# Substitutions in a minibinder directed at a DUF3828 domain-containing protein

Target, a DUF3828 domain-containing protein: MNWIGPVIGGALFVAGLLTSAGPGLAAGSDDGFATFWTQFKAAVGKSDQKAVSDMIKYPVLYQDLRRAAEFPVIWKGAFRPAHRACLAKQKPVKDTSPKGVVTYSAFCDSIIYSFAKDESGWKLTDFGVDD

Starting minibinder, 67 residues: QNQRQKQRIRAKFRQKLVELMLEAQEKPTQEILQKLQQLRQQSDQLSRSDRQILERNIQRIKRALRQ

Folding the sequences together gives this model.
Amino acid sequence: MNWIGPVIGGALFVAGLLTSAGPGLAAGSDDGFATFWTQFKAAVGKSDQKAVSDMIKYPVLYQDLRRAAEFPVIWKGAFRPAHRACLAKQKPVKDTSPKGVVTYSAFCDSIIYSFAKDESGWKLTDFGVDD
Amino acid sequence: QNQRQKQRIRAKFRQKLVELMLEAQEKPTQEILQKLQQLRQQSDQLSRSDRQILERNIQRIKRALRQ
């Protein structure tokens, strides 16, 4: 039982959902991003730099190849007050590639913040330019 | 539609660039330089900032190889 992923379709589990209907069977409709996004916005809104940095997958390209020790450069450039205010209001856009890879992207002040999931969970993985 | 494909192409470019930069930090080689130069041939669809990063790293590796 204690696995993740649905075996159950349909009907069933109108009821089963109820007795113990686990979120682990939510087939493809809940990928955990909403919970991550709430946490990410909270960290940004509090200017919790350590928490924001821990939500980035390093190394990451931002003006140069950046490792965690260089997070202050990312904070100063990609998380200015206007970016933080904008991110608080954003609803990231989901995109699924032809190979089935899911990403979410938020767009603020010409920066595209893109998020992807790996075995460690959701992370900010890419800084693009919206031009 | 075209914007999503454009952003996917750019994201793949950045991913490839990161991979090559990591390899070059361990050991710059002529092979890595050639791969970056091949990537530069695709750079007309990329942002100015991505092209600048690519060019800086090509020059960085050229300098390292001349020692």

The target site combined a hydrophobic patch (Pro59, Leu61, Leu65) with acidic residues in strands (Asp95, Asp126) and loops (Asp64, Asp131). The binder faced it with helices 1 and 3. All structures and changes in binding were computed, not measured. Each step modified the parent, meaning the best design up to that point. Below, residues belong to the binder unless marked as the target's.

## R14Q, M21L and N57W

R14Q, M21L and N57W were evaluated together, and the prediction was strongly unfavorable. Gln14 reduced the salt bridge with target Asp126 to a hydrogen bond, and Leu21 kept target Leu65 but lost Leu61. These losses probably outweighed a new hydrogen bond from Trp57 to target Asp64.

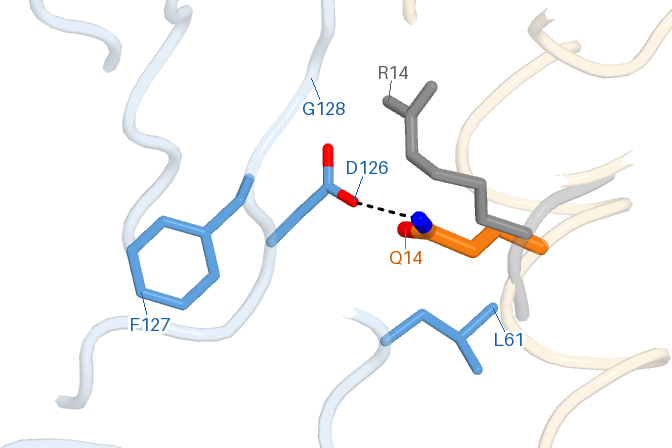
R14Q, with the old side chain in gray, the new one in orange, and target Leu61, Asp126, Phe127 and Gly128 in blue. Each close-up shows one of several predicted models, with close polar atoms joined by dashes; some don't hold up in repeat predictions, and the text doesn't count them.

## V18M and M21W

V18M with M21W was expected to lower affinity sharply. Val18 and Met21 had both rested against target Leu61 and Leu65. The variant could not be placed reliably, so crowding by the larger side chains remained a conjecture.

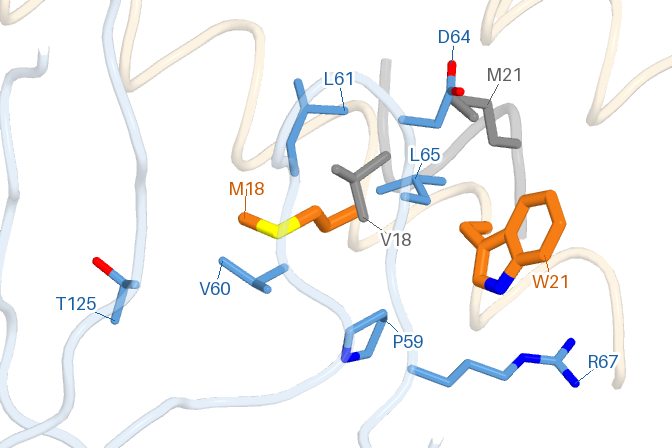
V18M and M21W near target Pro59, Leu61 and Leu65.

## R8K and Q25M

With R8K and Q25M, modelled engagement with the target faded. Arg8 had formed a salt bridge with target Asp95 and contacted Thr96 through Pro98, whereas Lys8 only grazed Asp95. Met25 traded a hydrogen bond to target Arg67 for contact with Leu65. Which change mattered was unresolved.

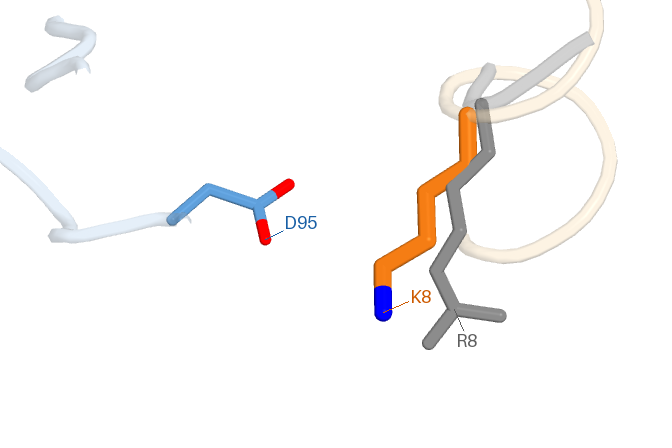
R8K beside target Asp95, with the old binder superimposed on the new pose.

## M21Y, I53L and R56N

The M21Y, I53L and R56N variant was computed to bind far more loosely than the parent. Tyr21 lost target Leu65, and Asn56 lacked the hydrogen bond that the longer arginine had made to the target Gln63 backbone. Leu53 kept the same partners, but the binder shifted, which complicated any attribution.

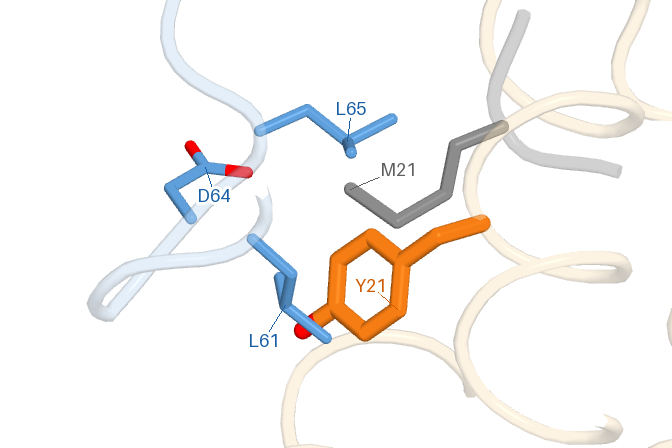
M21Y near target Leu61, Asp64 and Leu65.

## R4L, L17E and R60Y

According to the prediction, the R4L, L17E and R60Y variant bound far worse than the parent. The salt bridges from Arg4 to target Asp95 and from Arg60 to target Asp64 disappeared, as did a light contact between Leu17 and target Leu61. The binder adopted a different pose, with Tyr60 against target Met1. A less positive surface plausibly suited this acidic site poorly.

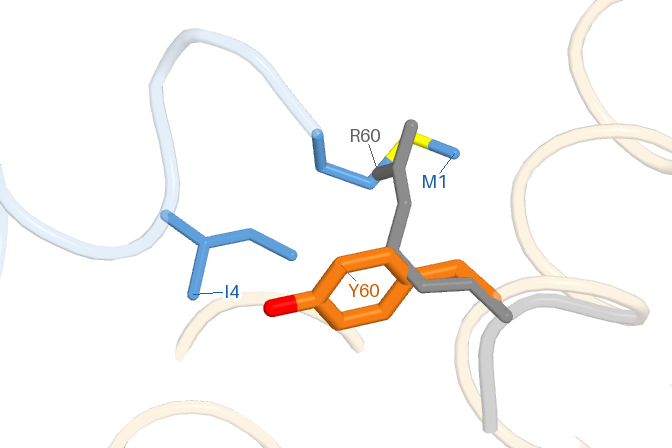
R60Y near target Met1 and Ile4, with the old binder superimposed on the new pose.

## K6D and R60L

The computed verdict on K6D with R60L was strongly unfavorable. Lys6 had paired with target Asp131 and Arg60 with target Asp64, and neither replacement found a lasting partner. The lost salt bridges were the likely cause, perhaps compounded by repulsion of Asp6.

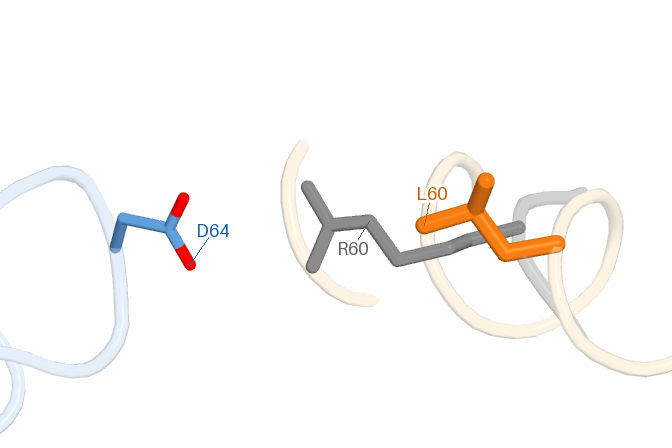
R60L beside target Asp64.

## R8M, V18P and R60V

R8M, V18P and R60V were expected to reduce affinity greatly. The pose shifted, and salt bridges were lost from positions 8, 10 and 60 to target Asp95, Asp131 and Asp64, respectively. Pro18 still met the hydrophobic patch, but proline lacks a backbone amide hydrogen and may have distorted helix 1. The starting design remained the parent.

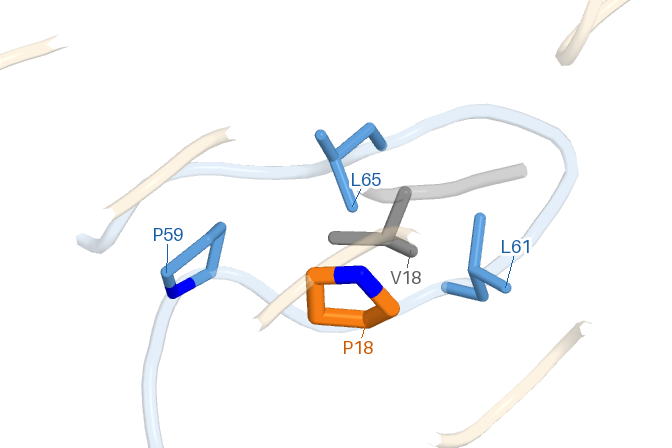
V18P near target Pro59, Leu61 and Leu65.

## A11K, L22I and S49T

With A11K, L22I and S49T, predicted engagement strengthened, and this variant became the parent. Ala11 had only brushed target Asp126, whereas the longer Lys11 hydrogen-bonded to target Thr103. Thr49 settled against target Val129 and bonded to Asp131 through both backbone and side chain. Ile22 retained target Pro59 and Leu65. Elsewhere, Arg14 gained hydrogen bonds to the target backbone at Leu61 and Phe127, while Gln7 and Arg8 lost some packing. The added polar contacts may explain the gain, although no substitution was tested alone.

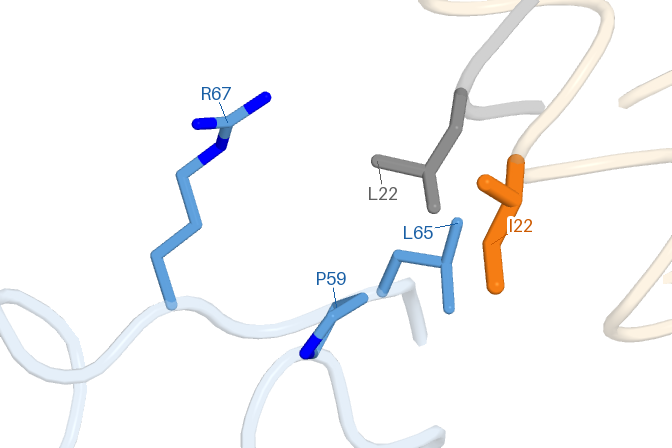
L22I near target Pro59, Leu65 and Arg67.

## R8A and R48I

The R8A and R48I variant was computed to be about on par with the parent and was not retained. Ala8 gave up the salt bridge with target Asp95, while Ile48 kept a backbone hydrogen bond to target Asp131 and added packing there. Either that bridge was dispensable or the changes offset each other.

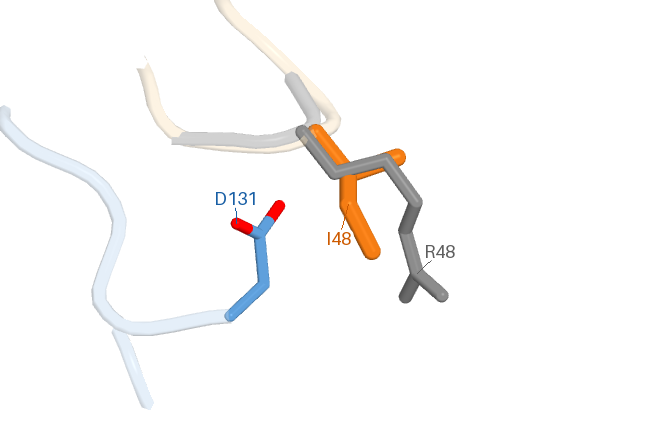
R48I beside target Asp131.

## Q7I and R8Q

According to the prediction, the Q7I and R8Q variant bound much like the parent, which was kept. Ile7 found a nonpolar partner in target Phe107, and Gln8 replaced the salt bridge to target Asp95 with a hydrogen bond. Again, a charge at position 8 appeared unnecessary.

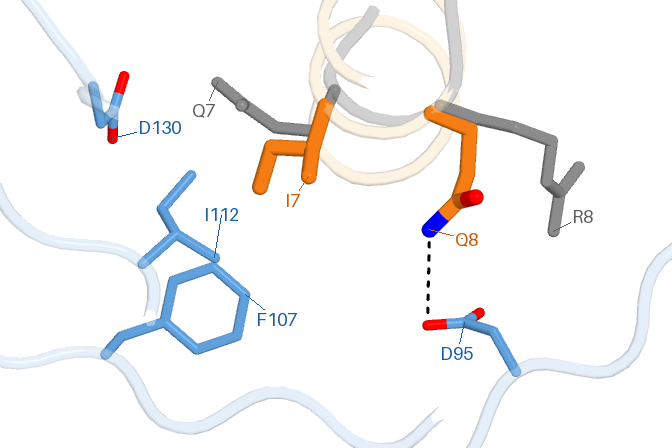
Q7I and R8Q near target Asp95, Phe107 and Ile112.

## K11F and T49S

K11F was evaluated with the reversion T49S, and the prediction was unfavorable. Phe11 lay against target Asp126 but could not hydrogen-bond to target Thr103. Ser49 kept target Val129 and the backbone bond to Asp131, but lost the side-chain bond. Either missing hydrogen bond could have contributed.

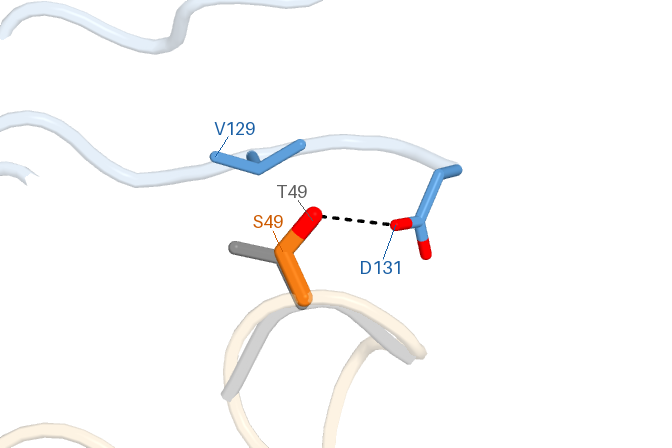
T49S near target Val129 and Asp131.

## R10H and S47N

R10H with S47N was expected to lower affinity. His10 lost the marginal contacts of Arg10 with target Asp130 and Asp131, while Asn47 gained a hydrogen bond to the target Val129 backbone and contact with Asp131. These contacts did not explain the decline, though the loss of positive charge might.

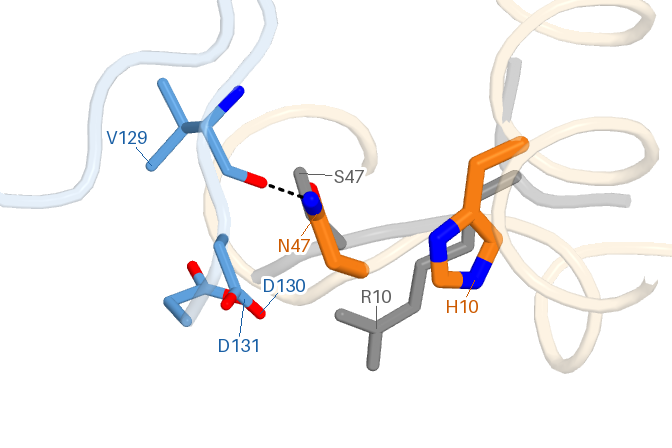
S47N and R10H near target Val129, Asp130 and Asp131.

## R14F, S47A and R60D

With R14F, S47A and R60D, modelled engagement fell steeply. No reliable pose emerged. Ser47 had made little contact, but Arg14 and Arg60 had paired with target Asp126 and Asp64, so removing one charge and reversing the other was the more plausible cause.

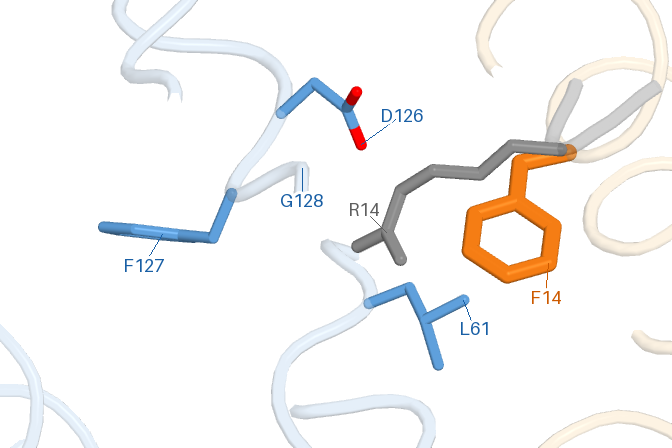
R14F near target Leu61, Asp126, Phe127 and Gly128, with the variant superimposed on the earlier design's pose.

## Q7R and R8L

The Q7R and R8L variant was computed to bind more tightly than the parent and replaced it. Gln7 had only skimmed target Ile112 and Asp130, whereas Arg7 formed a salt bridge with target Asp95 and lay against Phe107. Leu8 stayed in contact with target Asp95. The bridge thus moved to position 7, where arginine apparently supplied both charge and packing.

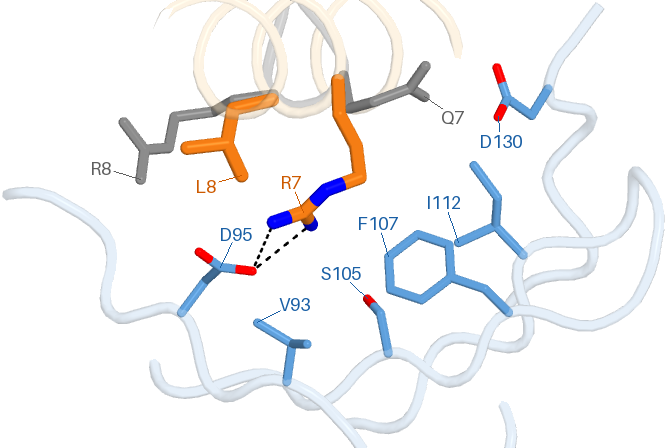
Q7R and R8L near target Val93, Asp95, Phe107 and Ile112.

## K11R, Q25W and I53G

According to the prediction, the K11R, Q25W and I53G variant bound far worse than the new parent. Arg11 kept the hydrogen bond to target Thr103, and both it and Trp25 broadened their contacts. However, Gly53 lost the packing of isoleucine against target Leu61 and Gln63, and the backbones of Arg48 and Thr49 released target Asp131. Glycine may have left a cavity and loosened helix 3.

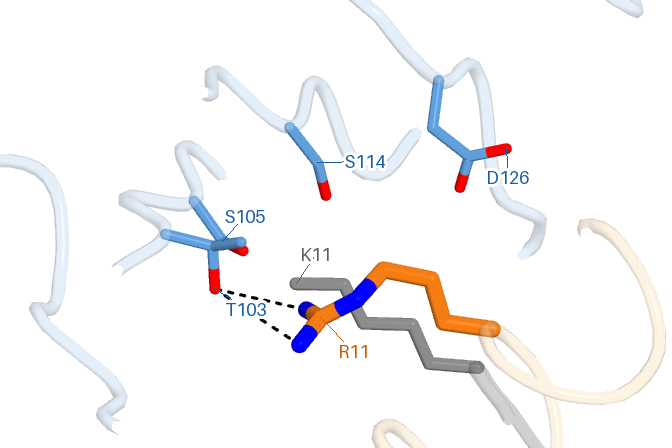
K11R near target Thr103, Ser105, Ser114 and Asp126.

## R14W and I22M

The computed verdict on R14W with I22M was strongly unfavorable. Ile22 had contacted target Pro59 and Leu65, but the variant gave no dependable pose for comparison. Tryptophan probably could not replace Arg14, whose guanidinium group can pair with a carboxylate while also donating hydrogen bonds to backbone carbonyls.

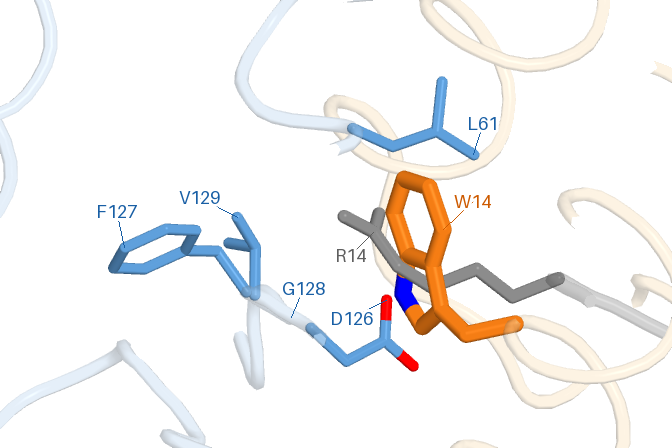
R14W near target Leu61 and Asp126 through Val129.

## Q1M, N2T and Q25E

Q1M, N2T and Q25E were expected to leave affinity essentially intact and were not retained. Positions 1 and 2 made no lasting target contact before or after. Glu25 stayed against target Leu65 and added a salt bridge with target Arg67, without evident net benefit.

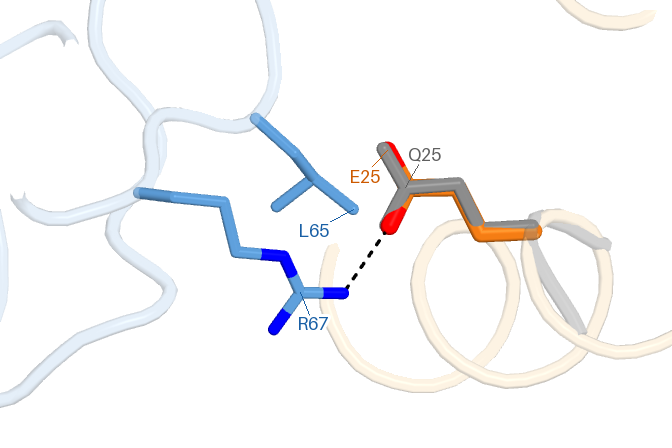
Q25E near target Leu65 and Arg67.

## The design carrying Q7R, R8L, A11K, L22I and S49T

The best design came from the Q7R and R8L step and inherited A11K, L22I and S49T. It was predicted to bind better than the starting design, and its interface was modelled with confidence.

Final sequence: QNQRQKRLIRKKFRQKLVELMIEAQEKPTQEILQKLQQLRQQSDQLSRTDRQILERNIQRIKRALRQ

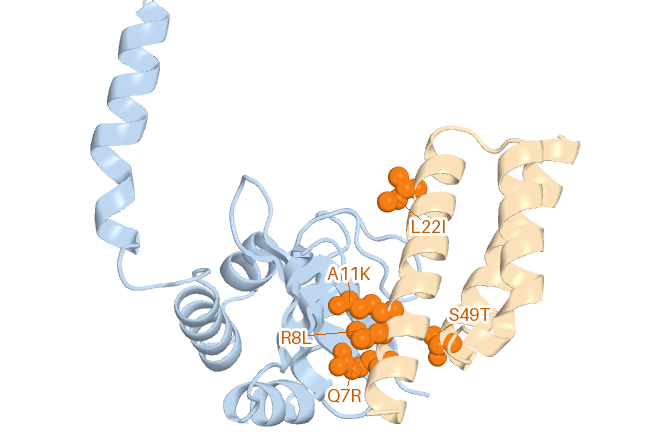
The final complex, with the target in pale blue, the binder in pale orange, and side chains that differ from the start as orange spheres.

Overall, the predictions favored basic side chains facing the target's aspartates: Arg4 and Arg7 at Asp95, Arg14 at Asp126 and the nearby backbone, and Arg60 at Asp64. They also favored moderately sized nonpolar residues (Val18, Met21, Ile22, Ile53) over the hydrophobic patch. Hydrogen-bond donors completed the interface, with Lys11 at target Thr103, Thr49 at target Asp131 and Arg56 at the target Gln63 backbone. Positions 1, 2, 8 and 48 appeared comparatively tolerant.

The predictions disfavored variants that removed Arg14 or Arg60, put acidic residues opposite target aspartates, placed aromatic rings at positions 11 or 21, or introduced proline or glycine at helical contact positions. Additional contacts alone did not ensure better predicted binding. Because every step combined substitutions, these preferences for individual positions remain inferences.